The target is an AlpA family phage regulatory protein from Pseudomonas.

Target sequence: MSQAEVTESQRTVDELLPTRLVEKATGLERQTLVRLPGFPRFVVLSMRADGRPAKIAWLKSEVDAWILARAAQRKPTQAPTEPA

Starting nanobody, numbered sequentially along the chain: QVQLVESGGGLVQTGGSLRLSCAASGRTSSIFDVGWFRQAPGKEREFVSSILWITGETFYANSVKGRFTISRDNAKNTVYLQMNSLKAEDTAVYYCAARTDPDDDSEKNGGMDYWGQGTQVTVSS

Predicted starting complex, target first:
């Protein structure tokens, strides 16, 4: 991928995910996710007329980055036994 | 299923304070937010305050900002509404309510799935 293509992709507007898709993507319930150090915070998309939040969402890029970071932390499979 | 039980209502003079409690039980891990609503005789039910269960972020109706404080105790699954500088206009039945689906933005029933029985707050001059 050329440098120009990478730069153009980085300008693409992020995606907003509903909570159910974040739970599906991570395999964890939202109560667990919000307690995890480093998991991204959701954003409030809209407010009800009375001033409380109506809908929230999560930035896909932040969720994806967290998933990749967790994958990078997985322990290596035990290597086959080597003679000393 | 979530069950909500309010307590702490009563009679208080203007300028006084009360603390309401809302004890949640059942599938409390499914709660997204908890809120307080109130209904005075002859008026529609109105939003007072809410707290996001998972983050602790709080929200207030303009009429109560600076006078009311919502908080929670995660260990007890309990939400509190501290009401200070009470006015006659605050007289109402106060209801605790919970929403479990943050992806549902329906306006029915104030956007809440479960409701308590209500507790009377009366502010006399």
């Amino acid at each position: 991928m050329s440098q120009a293509e990478v730069t153009e992709s980085q300008r693409t507007v992020d995606e907003l995910l509903p909570t159910r898709l974040v739970e599906k993507a991570t395999g964890l319930e939202r109560q667990t996710l919000v307690r995890l150090p480093g998991f991204p915070r959701f954003v409030v998309l809209s407010m009800r007329a009375d001033g409380r939040p109506a809908k929230i969402a999560w930035l896909k890029s932040e969720v994806d980055a967290w998933i990749l970071a967790r994958a990078a932390q997985r322990k290596p499979t035990q290597a086959p036994t080597e003679p000393a | 299923q979530v069950q909500l039980v309010e307590s702490g209502g009563g009679l208080v003079q203007t300028g006084g304070s009360l603390r309401l409690s809302c004890a949640a039980s059942g599938r409390t891990s499914s709660i997204f937010d908890v809120g307080w609503f109130r209904q005075a005789p002859g008026k529609e039910r109105e939003f007072v305050s809410s707290i996001l269960w998972i983050t602790g972020e709080t929200f207030y109706a303009n009429s109560v900002k600076g006078r009311f404080t919502i908080s929670r105790d995660n260990a007890k699954n309990t939400v509190y509404l501290q009401m200070n500088s009470l006015k006659a206009e605050d007289t109402a039945v106060y209801y605790c309510a919970a929403r479990t689906d943050p992806d549902d933005d329906s306006e029915k029933n104030g956007g809440m799935d479960y409701w308590g029985q209500g507790t009377q707050v009366t502010v006399s001059s």

Every structure and outcome here comes from a model's prediction, not from an experiment.

The starting design is the first baseline. In the binder's CDR3, Gly110 hydrogen-bonds through its backbone to target Arg52. What do you predict G110N does to target engagement?

Result: Probably no change, so the baseline stays. Asn110 keeps the same bond, presumably because a backbone contact asks little of the side chain.

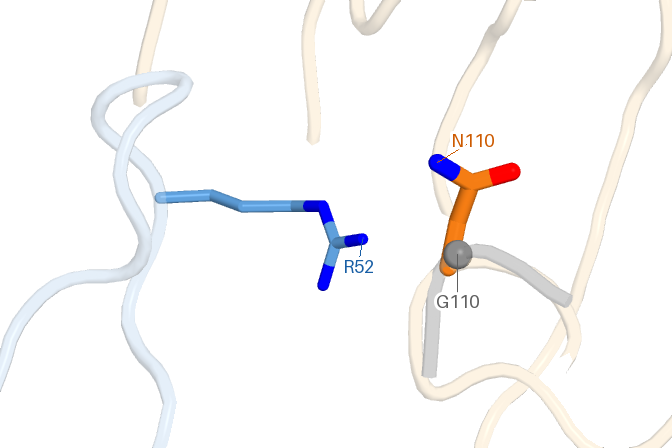
G110N beside target Arg52, with the old side chain gray, the new one orange and target residues blue. Dashes in these pictures mark polar contacts in a single prediction; only those that persist from model to model count as bonds in the text.

The binder's Phe32 (CDR1) rests on target Ile56, and its Phe59 (CDR2) on target Met47 and Pro53. Would discarding a design with F32L and F59D mean missing a better predicted binder?

Result: No, predicted binding declines. The model cannot place this design reliably. Losing both aromatic rings may weaken nonpolar packing, but the mutations cannot be judged separately.

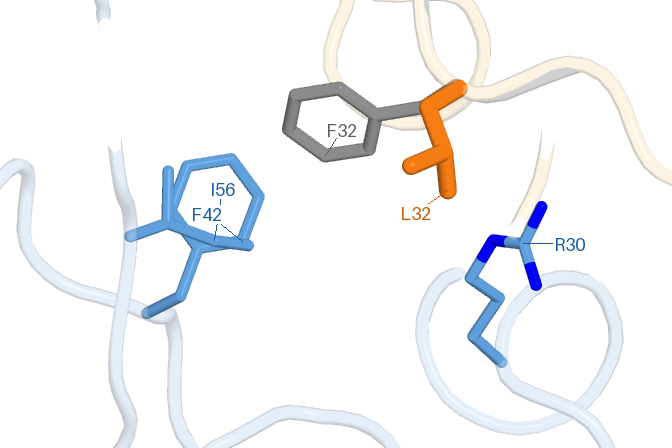
F32L overlaid on the earlier pose, with target Arg30, Phe42 and Ile56.

Binder Ile54 (CDR2) lies against target Val34. Binder Arg99 (CDR3) bonds to the backbone of target Pro53 and Ala54, close to the like charge of Arg48. After I54Q and R99L, with G110N at the backbone contact to target Arg52, does predicted binding go down?

Result: No, it stays about level, and the baseline holds. The pose is too uncertain for contacts to explain why.

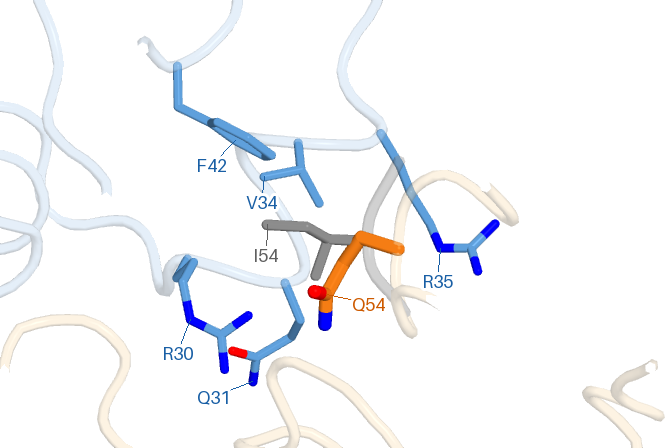
I54Q with target Arg30, Gln31, Val34, Arg35 and Phe42.

Binder Leu52 (CDR2) packs against target Phe42, while Gly111 (CDR3) grazes target Arg48 and Arg52. Is L52N with G111R better, worse or a tie?

Result: Worse in prediction, with no dependable pose. Asparagine may be a poor partner for the aromatic ring, and the added arginine may be repelled by the target's own.

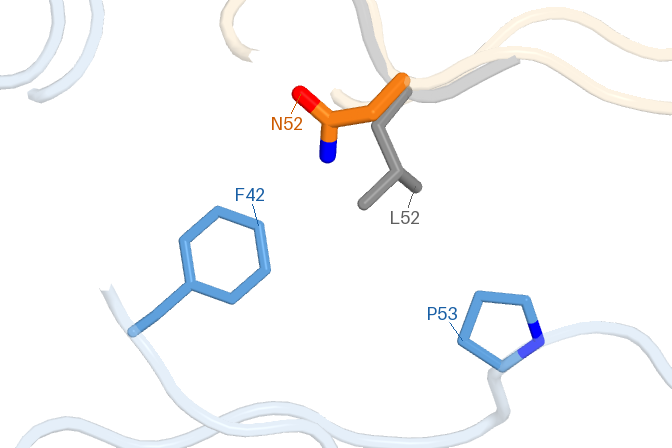
L52N overlaid on the earlier pose, with target Phe42 and Pro53.

Binder Ser29 (CDR1) only brushes target Gln31, and Ile54 contacts target Val34. Suppose S29R and I54K were introduced: what would happen to binding?

Result: It would probably weaken. No clear pose emerges, though extra positive charge plausibly suits this arginine-rich surface badly.

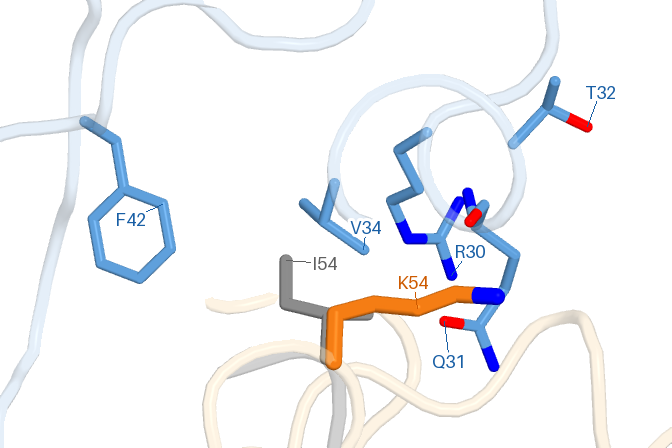
I54K overlaid on the earlier pose, with target Arg30, Gln31, Thr32, Val34 and Phe42.

In the binder's CDR1, Ser29 skims target Gln31 and Asp33 has no stable partner. Its Asp104 (CDR3) lightly touches target Arg48 and Ala54. How do S29F, D33E and D104S alter the interaction?

Result: The predicted interaction is greatly enhanced, and this design becomes the baseline. The backbones of binder Phe29 and Ile31 bond to target Arg35. Glu33 forms a salt bridge with target Arg52, perhaps because glutamate reaches farther than aspartate. Ser104 makes backbone hydrogen bonds to target Arg48 and Ala54. Any of these mutations could contribute to the gain.

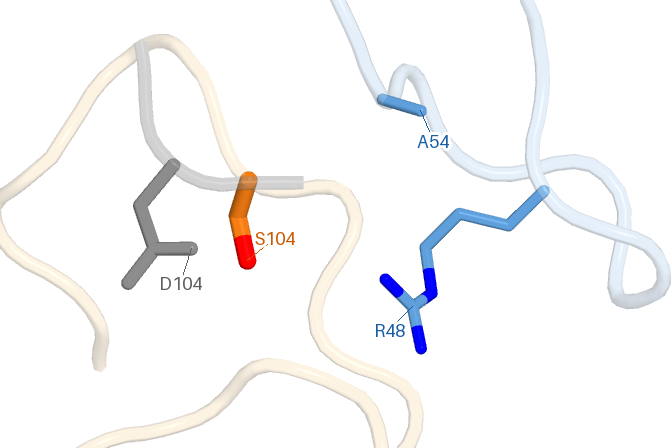
D104S with target Arg48 and Ala54, the old binder overlaid on the new pose.

Binder Phe29 now holds target Arg35 through its backbone, and Phe59 sits on target Arg52 and Pro53. What consequence do you predict for F29L with F59M?

Result: Probably weaker engagement. Leu29 bonds to target Gln31 instead, binder Ile31 also lets go of Arg35, and Met59 retains only target Arg52. Flat rings may support this arrangement better than aliphatic chains do.

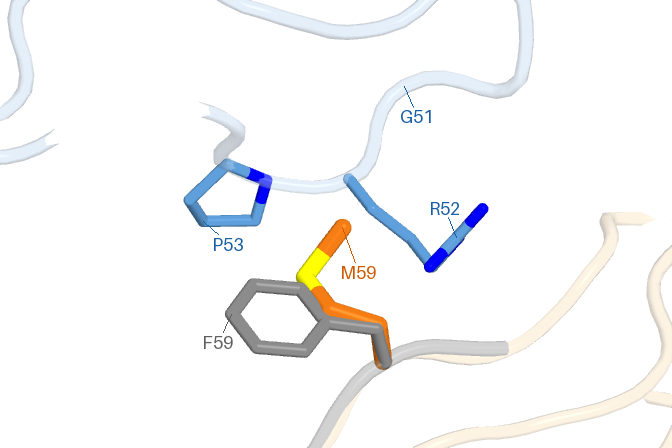
F59M with target Gly51, Arg52 and Pro53, the old binder overlaid on the new pose.

Binder Ile31 has a backbone bond to target Arg35, Ser50 (CDR2) grazes target Arg52, and Ile54 packs on target Val34 and Arg35. Would dropping the design with I31T, S50A and I54L mean missing a better one?

Result: No, binding is expected to decline. Ala50 packs against target Arg52, but Leu54 trades target Arg35 for Phe42, and the backbone bonds from binder positions 29 and 31 to Arg35 vanish. Losing that hold may be the cost.

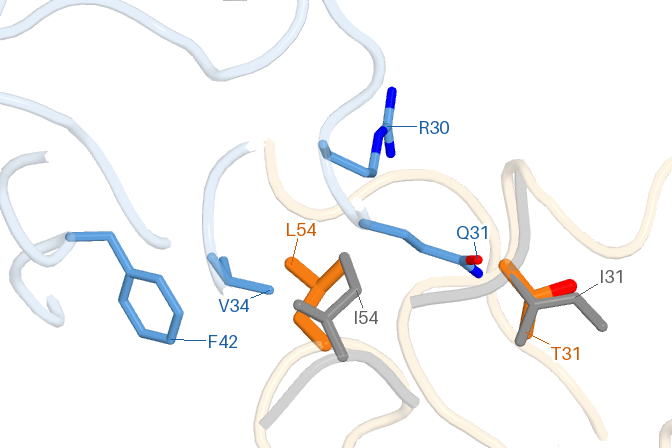
I54L and I31T with target Arg30, Gln31, Val34 and Phe42, the old binder overlaid on the new pose.

Binder Gly110 still bonds to target Arg52 through its backbone. Does predicted binding go down after G110Y?

Result: No, it stays about level, and the baseline is unchanged. Tyr110 preserves the bond. With asparagine also tolerated, the side chain here seems to matter little.

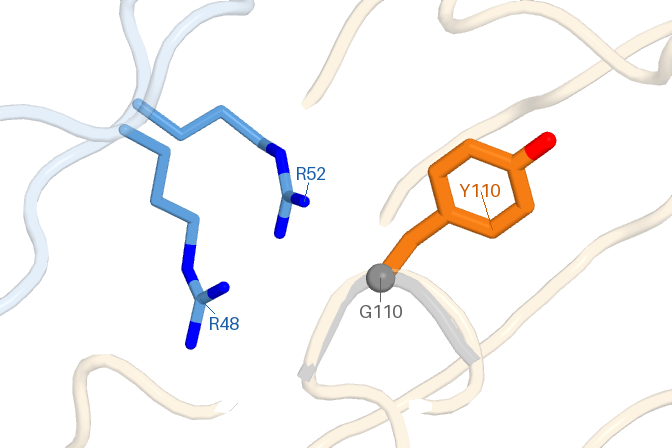
G110Y with target Arg48 and Arg52.

Binder Pro102 (CDR3) nestles among target Arg30, Gln31, Val34 and Ile56. Gly110 bonds to target Arg52, and Gly111 brushes Arg48 and Arg52. Would you tag P102Y, G110S and G111L together as better, worse or a tie?

Result: Predicted to be much worse. The pose shifts, Tyr102 lies against target Thr19, Arg30 and Val34, and binder Asp103 loses its bonds to target Thr19 and Ile56. Ser110 keeps its bond, while Leu111 hardly reaches the target. Replacing the compact, rigid proline may distort the loop, though that mutation is not isolated.

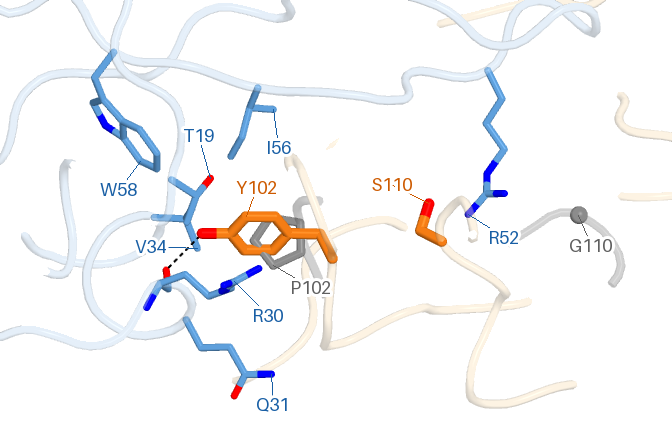
P102Y and G110S with target Thr19, Arg30, Gln31, Val34, Arg52, Ile56 and Trp58.

Binder Ser30 (CDR1) just reaches target Arg35, and Ser104 makes backbone bonds to target Arg48 and Ala54. Suppose S30A and S104M were introduced: how would binding respond?

Result: It would likely improve, and both mutations enter the baseline. Ala30 gains a backbone bond to target Arg35. Met104 packs on target Arg48 and Ala54, with backbone bonds to Ala54 and Lys55, and binder Glu107 gains a salt bridge to Arg48. Methionine may suit the nonpolar stretch of that arginine's side chain, although S30A could share the credit.

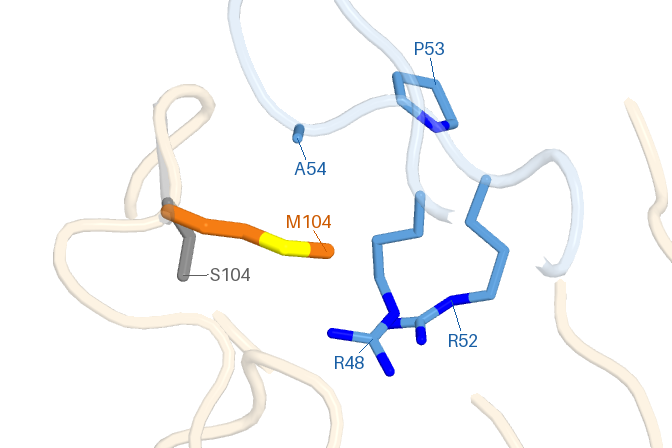
S104M with target Arg48, Arg52, Pro53 and Ala54.

Binder Ser50 has only slight contact with target Arg52. Asp103 (CDR3) bonds to target Thr19 and the Ile56 backbone, pairs with Arg30 and packs on Lys55. How do S50Y and D103E alter the interaction?

Result: The predicted interaction is greatly diminished. Tyr50 packs on target Gly51 and Arg52 and bonds to their backbone, while Glu103 moves the salt bridge to target Lys55. However, binder Phe47 and Phe59 lose their packing on Arg52, suggesting that the tyrosine crowds them out.

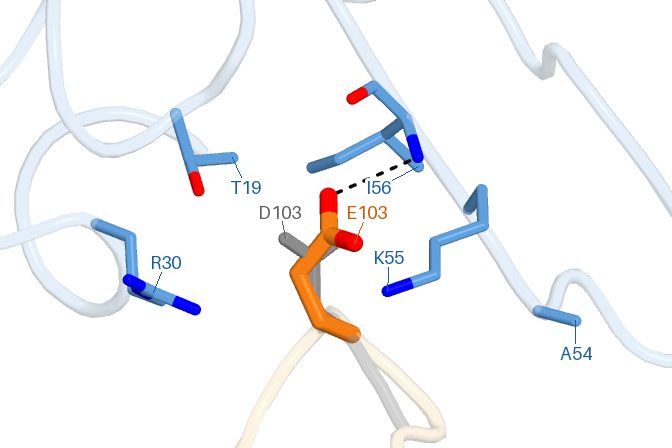
D103E with target Thr19, Arg30, Ala54, Lys55 and Ile56.

Binder Phe29 bonds to target Arg35, Met104 lies on target Arg48 and Ala54, and Gly110 bonds to target Arg52. What do you predict for F29S, M104S and G110F?

Result: Probably weaker engagement. Phe110 keeps the backbone bond, but Ser29 switches to target Gln31 and Ser104 has only a backbone bond to target Arg48. The serines, both reversions to earlier residues, seem the likelier cause.

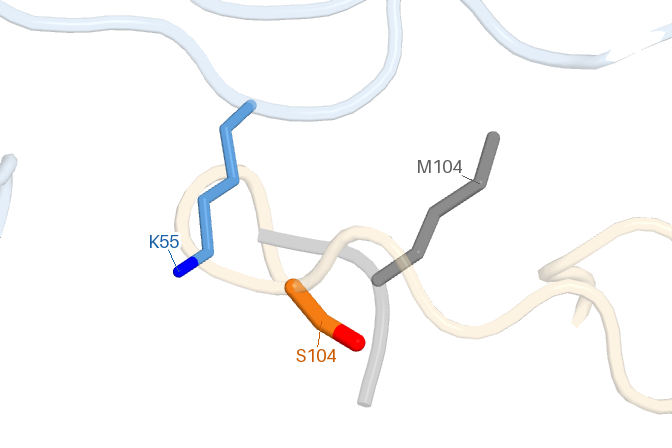
M104S with target Lys55, the old binder overlaid on the new pose.

Binder Phe29 contacts target Arg35, while Met104 and Glu107 (CDR3) both engage target Arg48, the latter through packing, a backbone bond and a salt bridge. Would setting aside F29S with M104N and E107D mean missing a better design?

Result: No, predicted binding falls sharply. The pose moves, Ser29 and Asn104 scarcely touch the target, and Asp107 keeps only the salt bridge. Charge pairing alone apparently cannot replace the lost contacts.

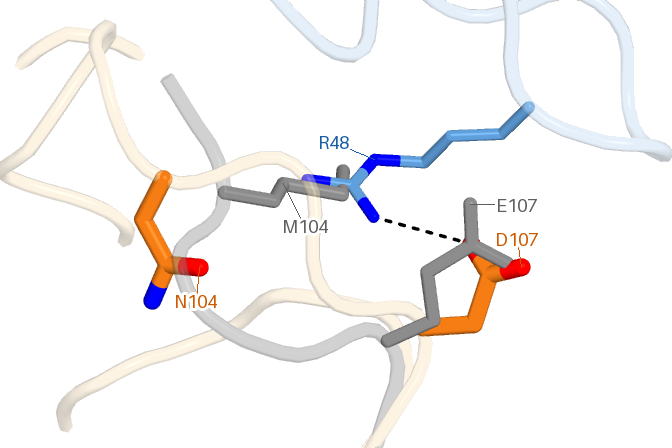
M104N and E107D with target Arg48, the old binder overlaid on the new pose.

Binder Met104 packs on target Arg48 and Ala54, with backbone bonds to Ala54 and Lys55. Does predicted binding go down after M104N alone?

Result: Yes, it goes down. Asn104 has backbone bonds to target Arg48 and Ala54 but loses the packing. This single mutation suggests that methionine's long nonpolar side chain itself helps.

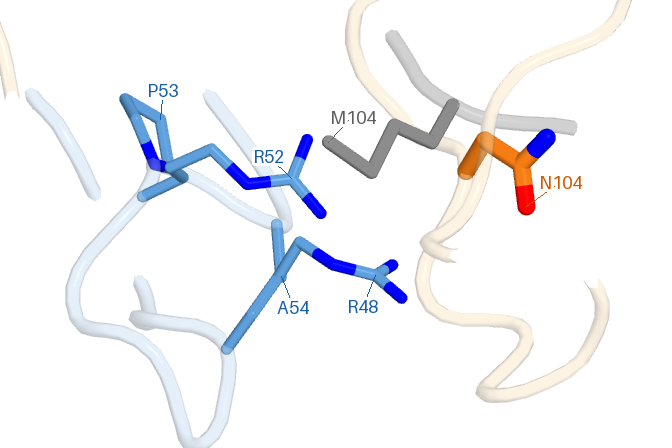
M104N with target Arg48, Arg52, Pro53 and Ala54.

Binder Pro102 fits among target Arg30, Gln31, Val34 and Ile56, and Asp103 engages target Thr19, Arg30, Lys55 and Ile56. Is P102Y with D103S better, worse or a tie?

Result: Far worse, by prediction. In a displaced pose, Tyr102 touches only target Ile56 and Ser103 finds no lasting partner. This stretch of CDR3 probably anchors the binder through both shape and charge.

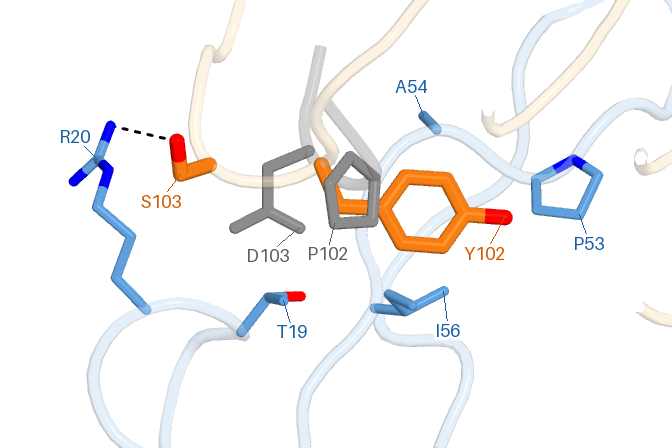
P102Y and D103S with target Thr19, Arg20, Pro53, Ala54 and Ile56, the old binder overlaid on the new pose.

Binder Thr55 (CDR2) only grazes target Phe42. If T55Y were introduced, what would happen to binding?

Result: It would likely improve, making this design the baseline. Tyr55 packs against target Val34, Arg41 and Phe42, so its ring appears to cover a largely nonpolar patch that threonine barely reaches. Binder Phe29 also settles onto target Gln31, Thr32 and Arg35.

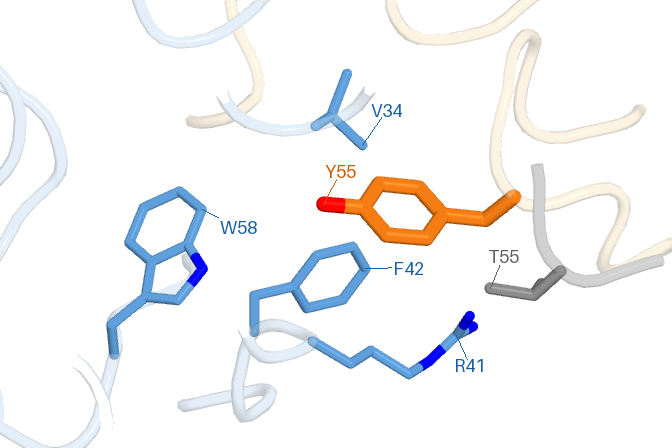
T55Y with target Val34, Arg41, Phe42 and Trp58.

Binder Phe29 rests on target Gln31, Thr32 and Arg35, Ile31 brushes target Arg30, and Glu33 pairs with target Arg52. How do F29D, I31E and E33Y alter the interaction?

Result: The modelled interaction is greatly diminished, and no trustworthy pose remains. Adding acids near target arginines evidently is not enough, perhaps because the design gives up both aromatic packing and an established salt bridge.

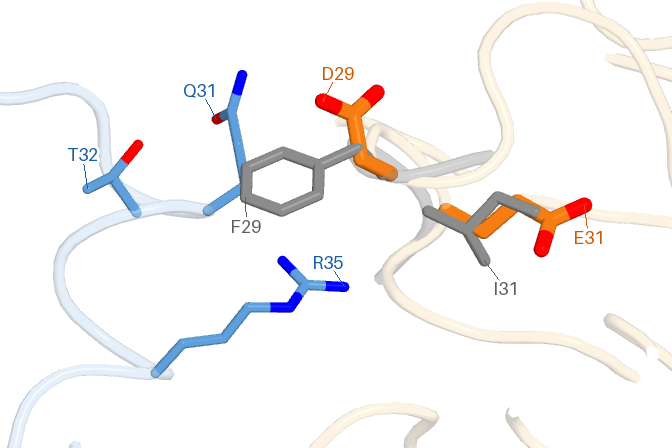
F29D and I31E overlaid on the earlier pose, with target Gln31, Thr32 and Arg35.

Binder Ser50 still makes only glancing contact with target Arg52. What do you predict for S50Y alone?

Result: Probably much weaker engagement. Tyr50 bonds to the target's Gly51 backbone and packs on Arg52 and Pro53, yet binder Leu52 loses target Phe42 and Ile54 loses target Val34. The bulky ring seems to pry CDR2 away, and it could also account for the earlier loss alongside D103E.

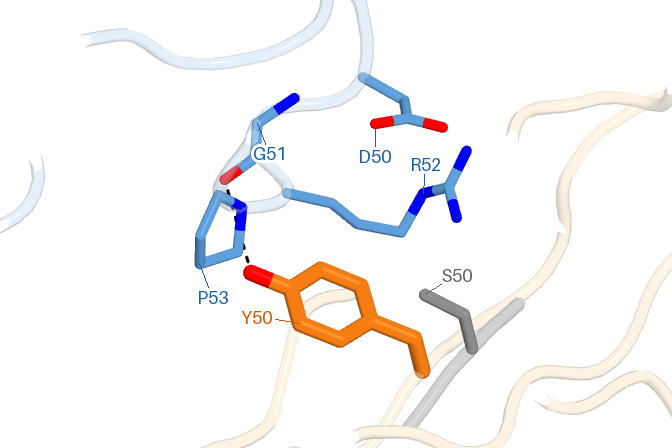
S50Y with target Asp50, Gly51, Arg52 and Pro53.

The best design carries S29F, S30A, D33E, T55Y and D104M. It has a confidently modelled interface and is predicted to bind far better than the start.

Final sequence: QVQLVESGGGLVQTGGSLRLSCAASGRTFAIFEVGWFRQAPGKEREFVSSILWIYGETFYANSVKGRFTISRDNAKNTVYLQMNSLKAEDTAVYYCAARTDPDMDSEKNGGMDYWGQGTQVTVSS

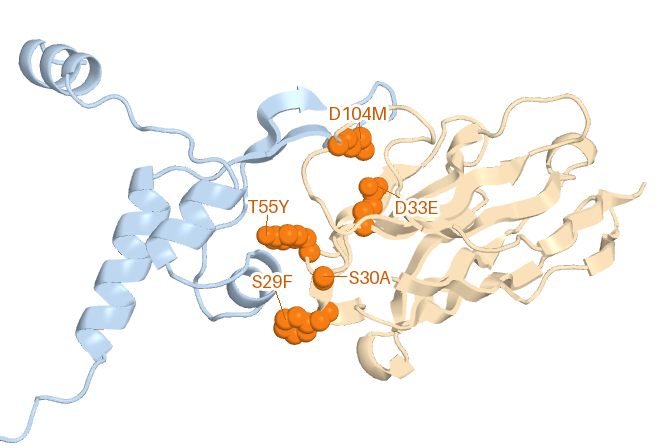
The final complex, with the target pale blue, the binder pale orange and side chains that differ from the start as orange spheres.

Against this target, the predictions favor nonpolar packing combined with well-placed acids. Target Val34, Phe42 and Ile56 are best met by hydrophobic or aromatic side chains, here binder Phe32, Leu52, Ile54 and especially Tyr55. Target Arg35 is engaged by binder Phe29, and the loop around target Arg52 by Phe47 and Phe59. Binder Glu33, Glu57 and Glu107 pair with target Arg52, Arg41 and Arg48 respectively, while Met104 adds packing on Arg48. Binder Pro102 and Asp103 hold CDR3 against target Arg30, Lys55 and Ile56, and position 110 tolerates varied side chains.

The predictions disfavor a bulky ring at binder position 50 and a short polar residue at 104. Less certainly, since these mutations come only in combination, they also disfavor adding positive charge, removing the aromatics at 29, 32 or 59, and replacing Pro102.